A tryptophan sits on a helix beside the strands of our target, the general stress protein FMN-binding split barrel domain-containing protein. Across this surface lies a minibinder of 63 residues in three helices.

Here is the target: MTSDPTSVQKIAELAKGIDFAMLTTVDENGDFVSRPMAQQRTDFDGNLWFLSSRDSRKVAQLTANPRVGVALTSRDVWVSVNGTAEVLTDGDKAEELWSPQMEGWFPQGPRDDSVVVVKVTGETAEYWDTPGGLVASVLSLVKVKTTGERYHGNENEVVEL

And here is the starting binder: GKEEWEEFKEQLRRAFAAMASSGSEKLRRGAEQARAEAERVFAEFDEKGEYSPNAFFAYMNKQ

This is the structural model for those sequences.
Amino acid sequence: MTSDPTSVQKIAELAKGIDFAMLTTVDENGDFVSRPMAQQRTDFDGNLWFLSSRDSRKVAQLTANPRVGVALTSRDVWVSVNGTAEVLTDGDKAEELWSPQMEGWFPQGPRDDSVVVVKVTGETAEYWDTPGGLVASVLSLVKVKTTGERYHGNENEVVEL
Amino acid sequence: GKEEWEEFKEQLRRAFAAMASSGSEKLRRGAEQARAEAERVFAEFDEKGEYSPNAFFAYMNKQ
Repeated sequence: MTSDPTSVQKIAELAKGIDFAMLTTVDENGDFVSRPMAQQRTDFDGNLWFLSSRDSRKVAQLTANPRVGVALTSRDVWVSVNGTAEVLTDGDKAEELWSPQMEGWFPQGPRDDSVVVVKVTGETAEYWDTPGGLVASVLSLVKVKTTGERYHGNENEVVEL
Repeated sequence: GKEEWEEFKEQLRRAFAAMASSGSEKLRRGAEQARAEAERVFAEFDEKGEYSPNAFFAYMNKQ
């Protein structure tokens, strides 16, 4: 999957400085479950990165169904990223994402077996054009391969990915 | 402190409201569920005098 750097940069600028996110997963009944997550990076690079307990409900749900949504919001900005999640045991990445606040979450440190990294690969994003706009703009976060009649690299148009 | 905690709760309430106002049924329903759960946890933390956004996220990390 190849990221679209222009669309990624747009979302990164809109989301700058947002420290947490709302993560939405799908449960065993097909219902949506959301919870706030502390976002570990402020720079969006096409992926969203979270630390989580291995034993959490969200990890079980993502393991069963990787479909995920992430909403990043502030007073003036709303961004929704849709994509897929991977649950990784990756001590190097966990250390990279680590901050002092995490010591209360994971007392045994970033390399403990209880710590997983949730990597969300963004596929599409939706954002509000806040100054004077009432309609969400939609971006593809990945380049769409040309396989038929429709092709878009990034734009206000969503193509199935 | 308590002032920081009150600001944090309000920040989360704004996030829930933003999701609830979206055109996405997924985001709207997720926001309603998340808000209800967060308010229950806020009340528990307030009762215990635990005015810590980090402790809130530690609790939520197990969800």

All the structures and binding effects we discuss come from computation, with nothing measured at the bench. Each variant is made from, and compared with, the best design so far, which we call the parent.

Binder A38, in helix 2, has no steady partner. Binder N61, in helix 3, hydrogen-bonds to target S53 and K58 and touches F106. Is the predicted effect of A38H+N61D on affinity positive, negative, or null? Positive, so this becomes the parent. H38 rests against target R35 and P36, while D61 adds a hydrogen bond to S52 and a salt bridge with K58. Either replacement could be responsible.

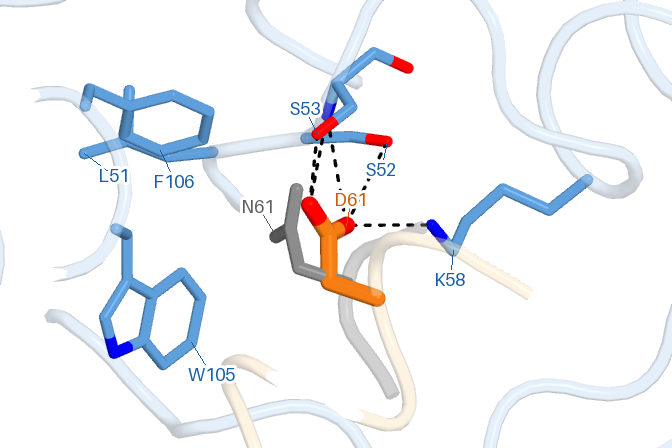
N61D beside target S52, S53 and K58, with the old side chain gray, the new one orange and target residues blue. The close-ups each come from a single predicted structure, whose polar contacts are dashed; the text goes by what most predictions agree on, which may be fewer bonds.

Binder N54, in helix 3, touches and hydrogen-bonds to target Q101 and W105, our opening tryptophan. Can you say whether N54A raises predicted binding? It doesn't; it lowers it. Alanine manages only a backbone hydrogen bond to W105, probably because a methyl group is too short to cover this patch.

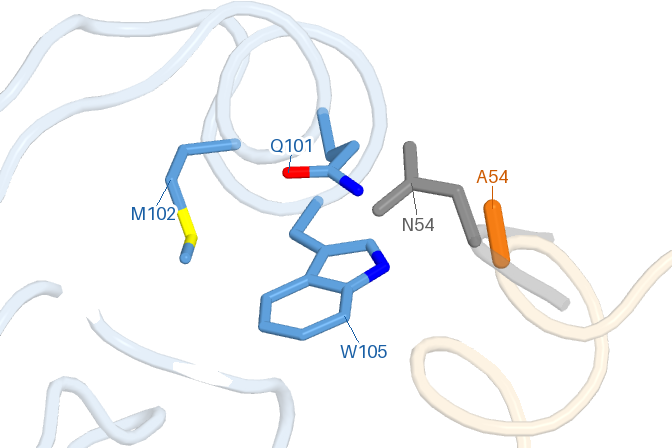
N54A beside target Q101, M102 and W105.

The parent therefore still has N54 against target Q101 and W105. Would N54W make the binder better? Probably, yes, and we keep it. Tryptophan spreads across target A38, Q101, M102 and W105, and burying that much surface seems to outweigh the asparagine's lost hydrogen bonds.

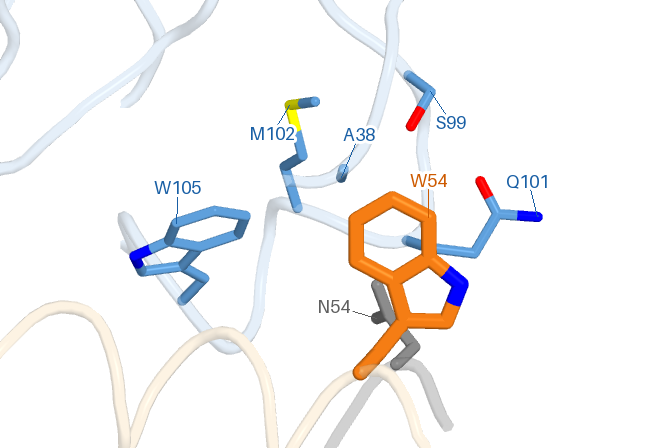
N54W among target A38, Q101, M102 and W105.

A turn along, binder F57 touches target F20, P36, M37, A38 and W105. Should we expect the target to be bound less tightly after F57K? No, about equally tightly, and the parent stays. Lysine retains only P36 and W105. Its long carbon chain may partly stand in for the ring, but the contacts don't fully explain this tolerance.

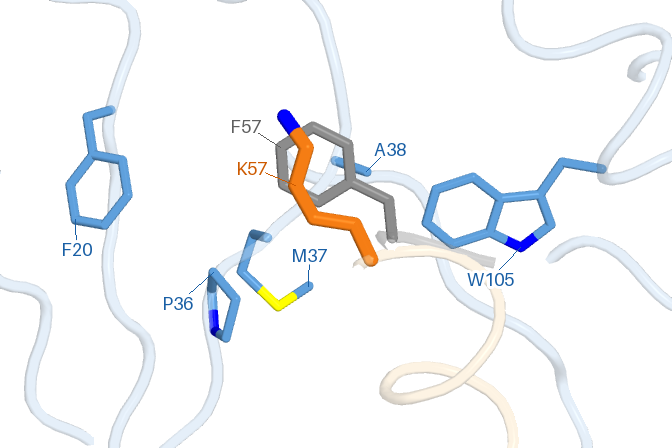
F57K among target F20, P36, M37, A38 and W105.

Binder W54 covers the patch around target M102 and W105, while the binder's terminal Q63 grazes target R57. Is the W54T+Q63E variant predicted to be the better binder here? No, predicted far worse. T54 reaches only target Q101, although E63 gains contact with R35 and a salt bridge to R57. Losing the large ring is the likely cause, but the pair leaves that unproven.

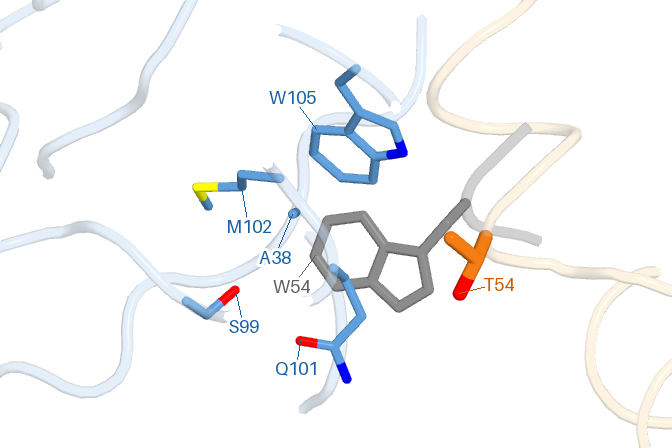
W54T beside target A38, Q101, M102 and W105.

In helix 1, binder F8 leans on target F20. Is the computed effect of F8Y on affinity positive, negative, or null? Negative. Tyrosine still meets F20, but binder F57 loses that residue and binder W54 loses target A38. Perhaps accommodating the hydroxyl shifts how the helices sit.

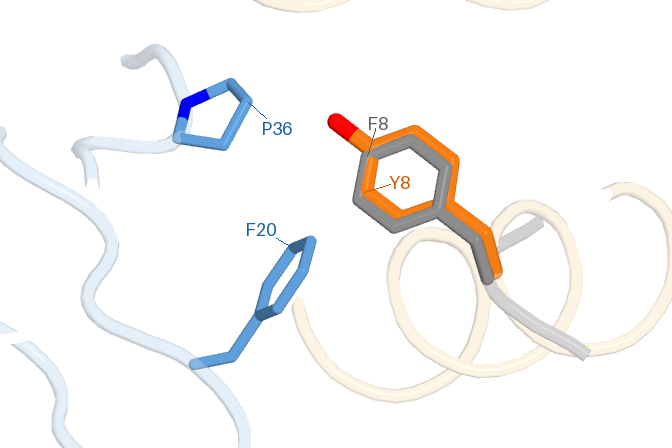
F8Y near target F20 and P36.

Further along helix 1, binder A15 touches target M22, and binder A18 touches target W78. Does A15T+A18G raise predicted binding? It does, and both replacements carry forward. T15 keeps M22 and hydrogen-bonds to target T73, whose backbone now also bonds to binder Q11. G18 hardly reaches W78. The new polar links plausibly explain the gain, though neither replacement is tested alone.

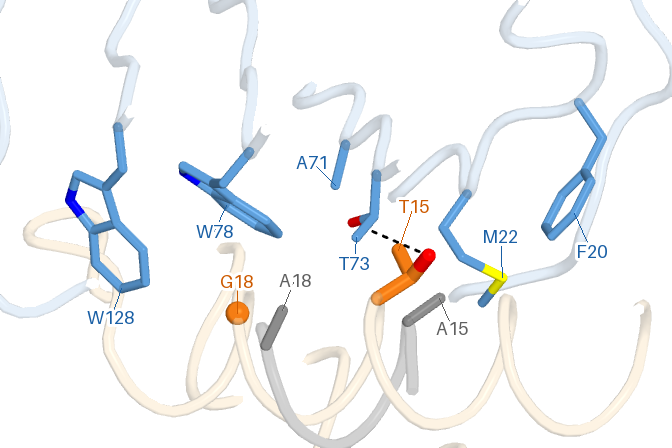
A15T+A18G facing target M22, T73 and W78.

Binder S22, in the loop after helix 1, only brushes target W78. Would S22N make the binder better? Probably not; it looks unchanged, so serine stays. Asparagine skims target W78 and W128, apparently too lightly to matter.

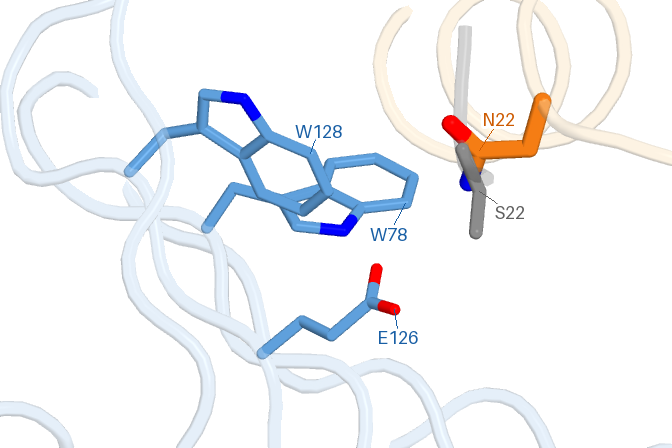
S22N near target W78, E126 and W128.

In helix 2, binder A34 has only a glancing contact with target S34. Will the modelled binding be less tight after A34N? No, tighter, and we have a new parent. Asparagine lies against target V33 and S34 and hydrogen-bonds to the backbone of F32 and S34. An amide can both donate and accept, which likely suits this exposed stretch of strand.

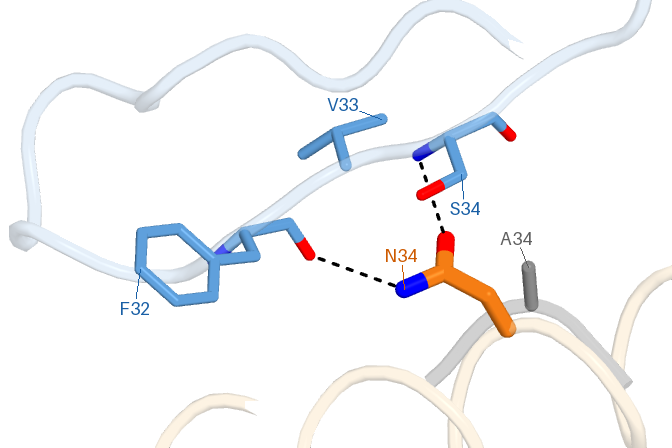
A34N alongside target F32, V33 and S34.

Binder Q11 touches target F20, binder T15 touches target M22, and both hydrogen-bond to target T73. Is the Q11Y+T15N variant predicted to be the better binder here? No, predicted much worse. The new residues keep those partners, and Y11 even bonds to the backbone of F20. Yet binder L12 loses F20, and binder M60 loses target R35 and P36. The larger side chains may disturb packing elsewhere, though we cannot divide the blame.

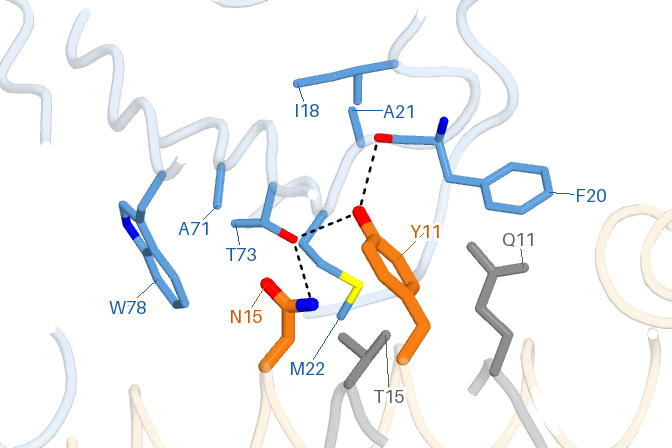
Q11Y+T15N facing target F20, M22 and T73.

Return to binder N34, hydrogen-bonded to the backbone of target F32 and S34. Is the predicted effect of N34M on affinity positive, negative, or null? Strongly negative. Methionine still touches target V33 and S34, but the hydrogen bonds are gone, suggesting that they are what makes asparagine valuable here.

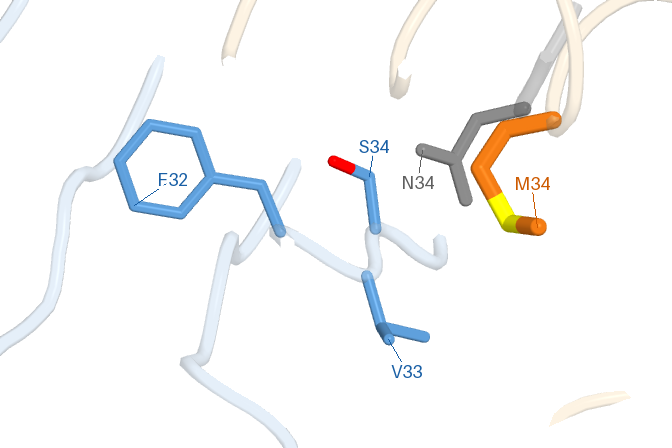
N34M alongside target F32, V33 and S34.

Binder T15 sits against target M22 and bonds to T73. Can you say whether T15W raises computed binding? It doesn't; it lowers it. Tryptophan reaches target M22, S34, A71 and W78, but both it and binder Q11 lack the parent's bonds to T73. Wider contact apparently fails to repay the loss of a compact polar fit.

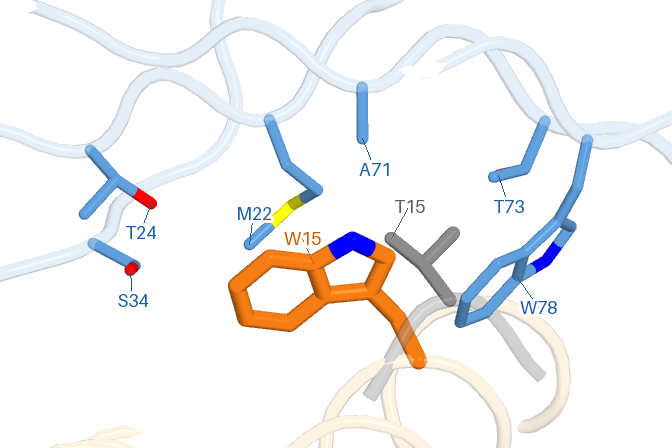
T15W among target M22, S34, A71, T73 and W78.

Binder F8 rests on target F20, while binder N34 holds the target backbone at F32 and S34. Would F8D+N34Y make the binder better? Probably not; it looks far worse. The binder cannot be placed reliably, so we have no new contacts to read. Putting a charge beside an aromatic ring could hurt, as could trading the amide for a bulky side chain.

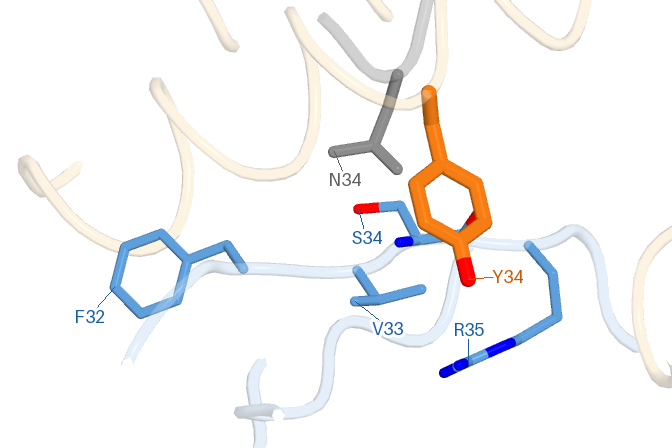
N34Y near target F32, V33, S34 and R35, with the variant laid onto the parent's pose.

Binder L12, in helix 1, touches target F20 and P36, and binder W54 spans target A38, Q101, M102 and W105. Is the target expected to be bound less tightly after L12F+W54F? Yes, less tightly. F12 adds target M22, while F54 no longer reaches A38. The smaller ring at 54 or crowding at 12 could account for the decline.

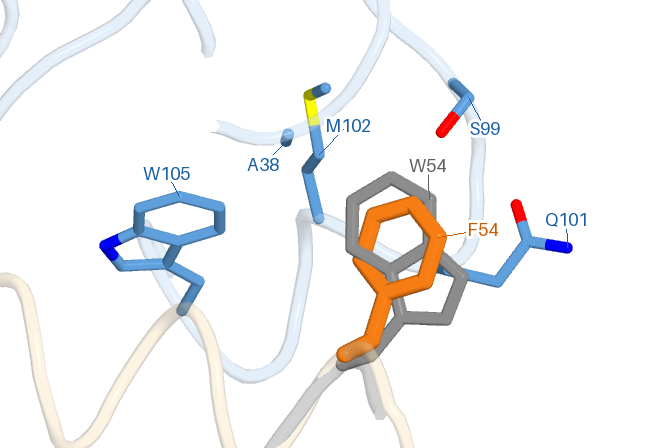
W54F among target A38, Q101, M102 and W105.

Binder D61 hydrogen-bonds to target S52, S53 and W105 and pairs its charge with K58. Is the D61N variant predicted to be the better binder here? No, predicted comparable, so aspartate stays. Asparagine hydrogen-bonds to target K58 and the backbone of P36. The salt bridge thus seems dispensable, hinting that A38H mattered in the earlier pair, although the parent has changed since then.

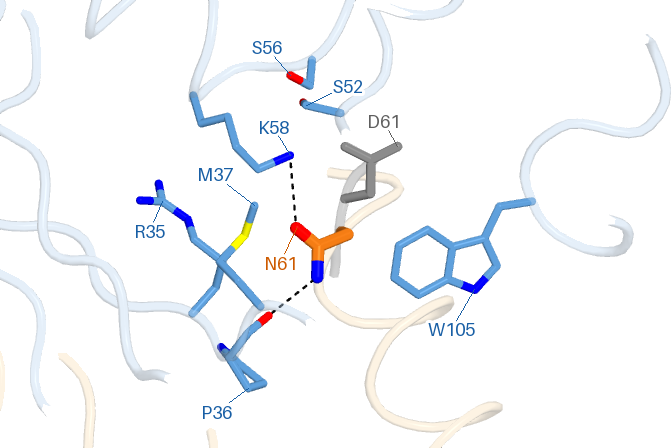
D61N near target P36, S52, K58 and W105.

Binder F16, in helix 1, touches just target M22. Is the modelled effect of F16Q on affinity positive, negative, or null? Negative, by a wide margin. Glutamine still meets M22, so the contacts alone explain little. A polar amide is probably a poor cover for methionine, and the ring may also support the binder's own fold.

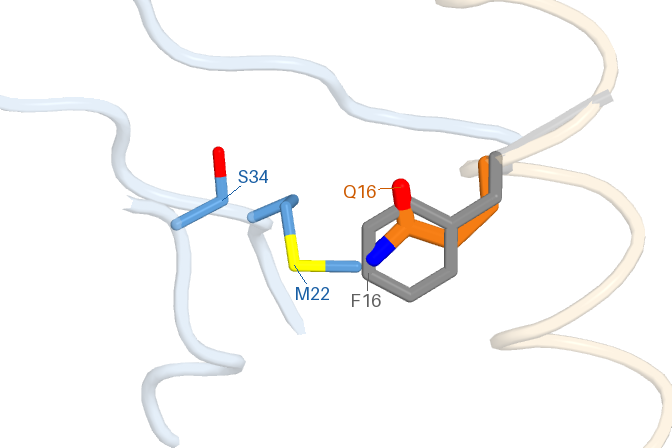
F16Q beside target M22 and S34.

Binder S21, at the end of helix 1, has no lasting contact, while binder M60, in helix 3, lies on target R35 and P36. Does S21R+M60W raise predicted binding? It does, and both are kept. R21 lies against target W128 and hydrogen-bonds to the backbone of G133, while W60 covers R35 and P36 with a broad ring. The gain could come from the new foothold, the broader cover, or both.

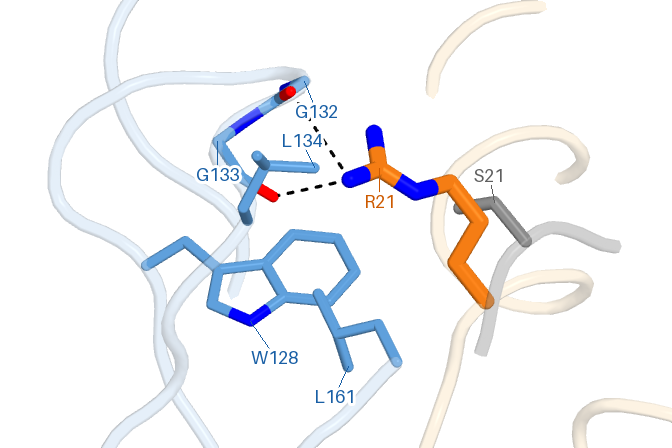
S21R near target W128, G133 and L134.

That variant is the best overall, and is predicted to bind far better than the start. It carries A15T+A18G+S21R+A34N+A38H+N54W+M60W+N61D.

Here is its sequence: GKEEWEEFKEQLRRTFAGMARSGSEKLRRGAEQNRAEHERVFAEFDEKGEYSPWAFFAYWDKQ

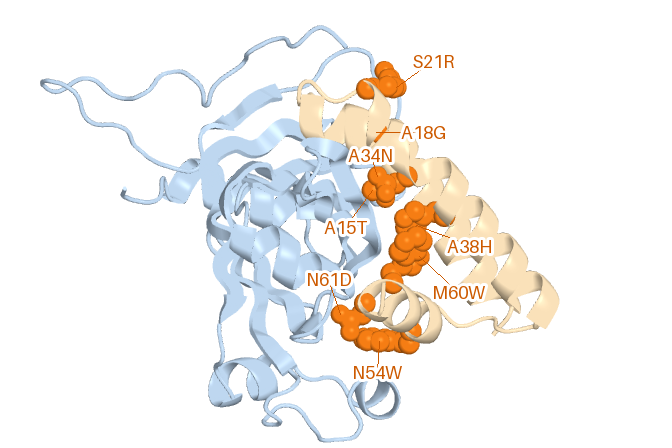
The whole final complex, with the target pale blue, the binder pale orange and side chains that differ from the start as orange spheres.

So what does this target want from a binder? The predictions most clearly favor tryptophan at binder position 54, against the patch around target M102 and W105; asparagine at 34, bonding to the target backbone at F32 and S34; and phenylalanine at 16, over target M22. They also prefer phenylalanine to tyrosine at binder position 8, beside target F20.

With less certainty, because these arrive in pairs, they favor a compact threonine at 15 for target T73, arginine at 21 for target W128 and G133, histidine at 38 near target S34, and tryptophan at 60 over target R35 and P36. The binder tolerates asparagine at 22 or 61 and lysine at 57, so a long list of contacts need not make a residue essential.

The predictions argue against shrinking binder residue 54, putting a polar amide at 16, or trading the hydrogen bonds at 15 and 34 for bulk. A large ring appears to suit the target's helical patch, while those two spots on its strands favor small polar side chains that fit.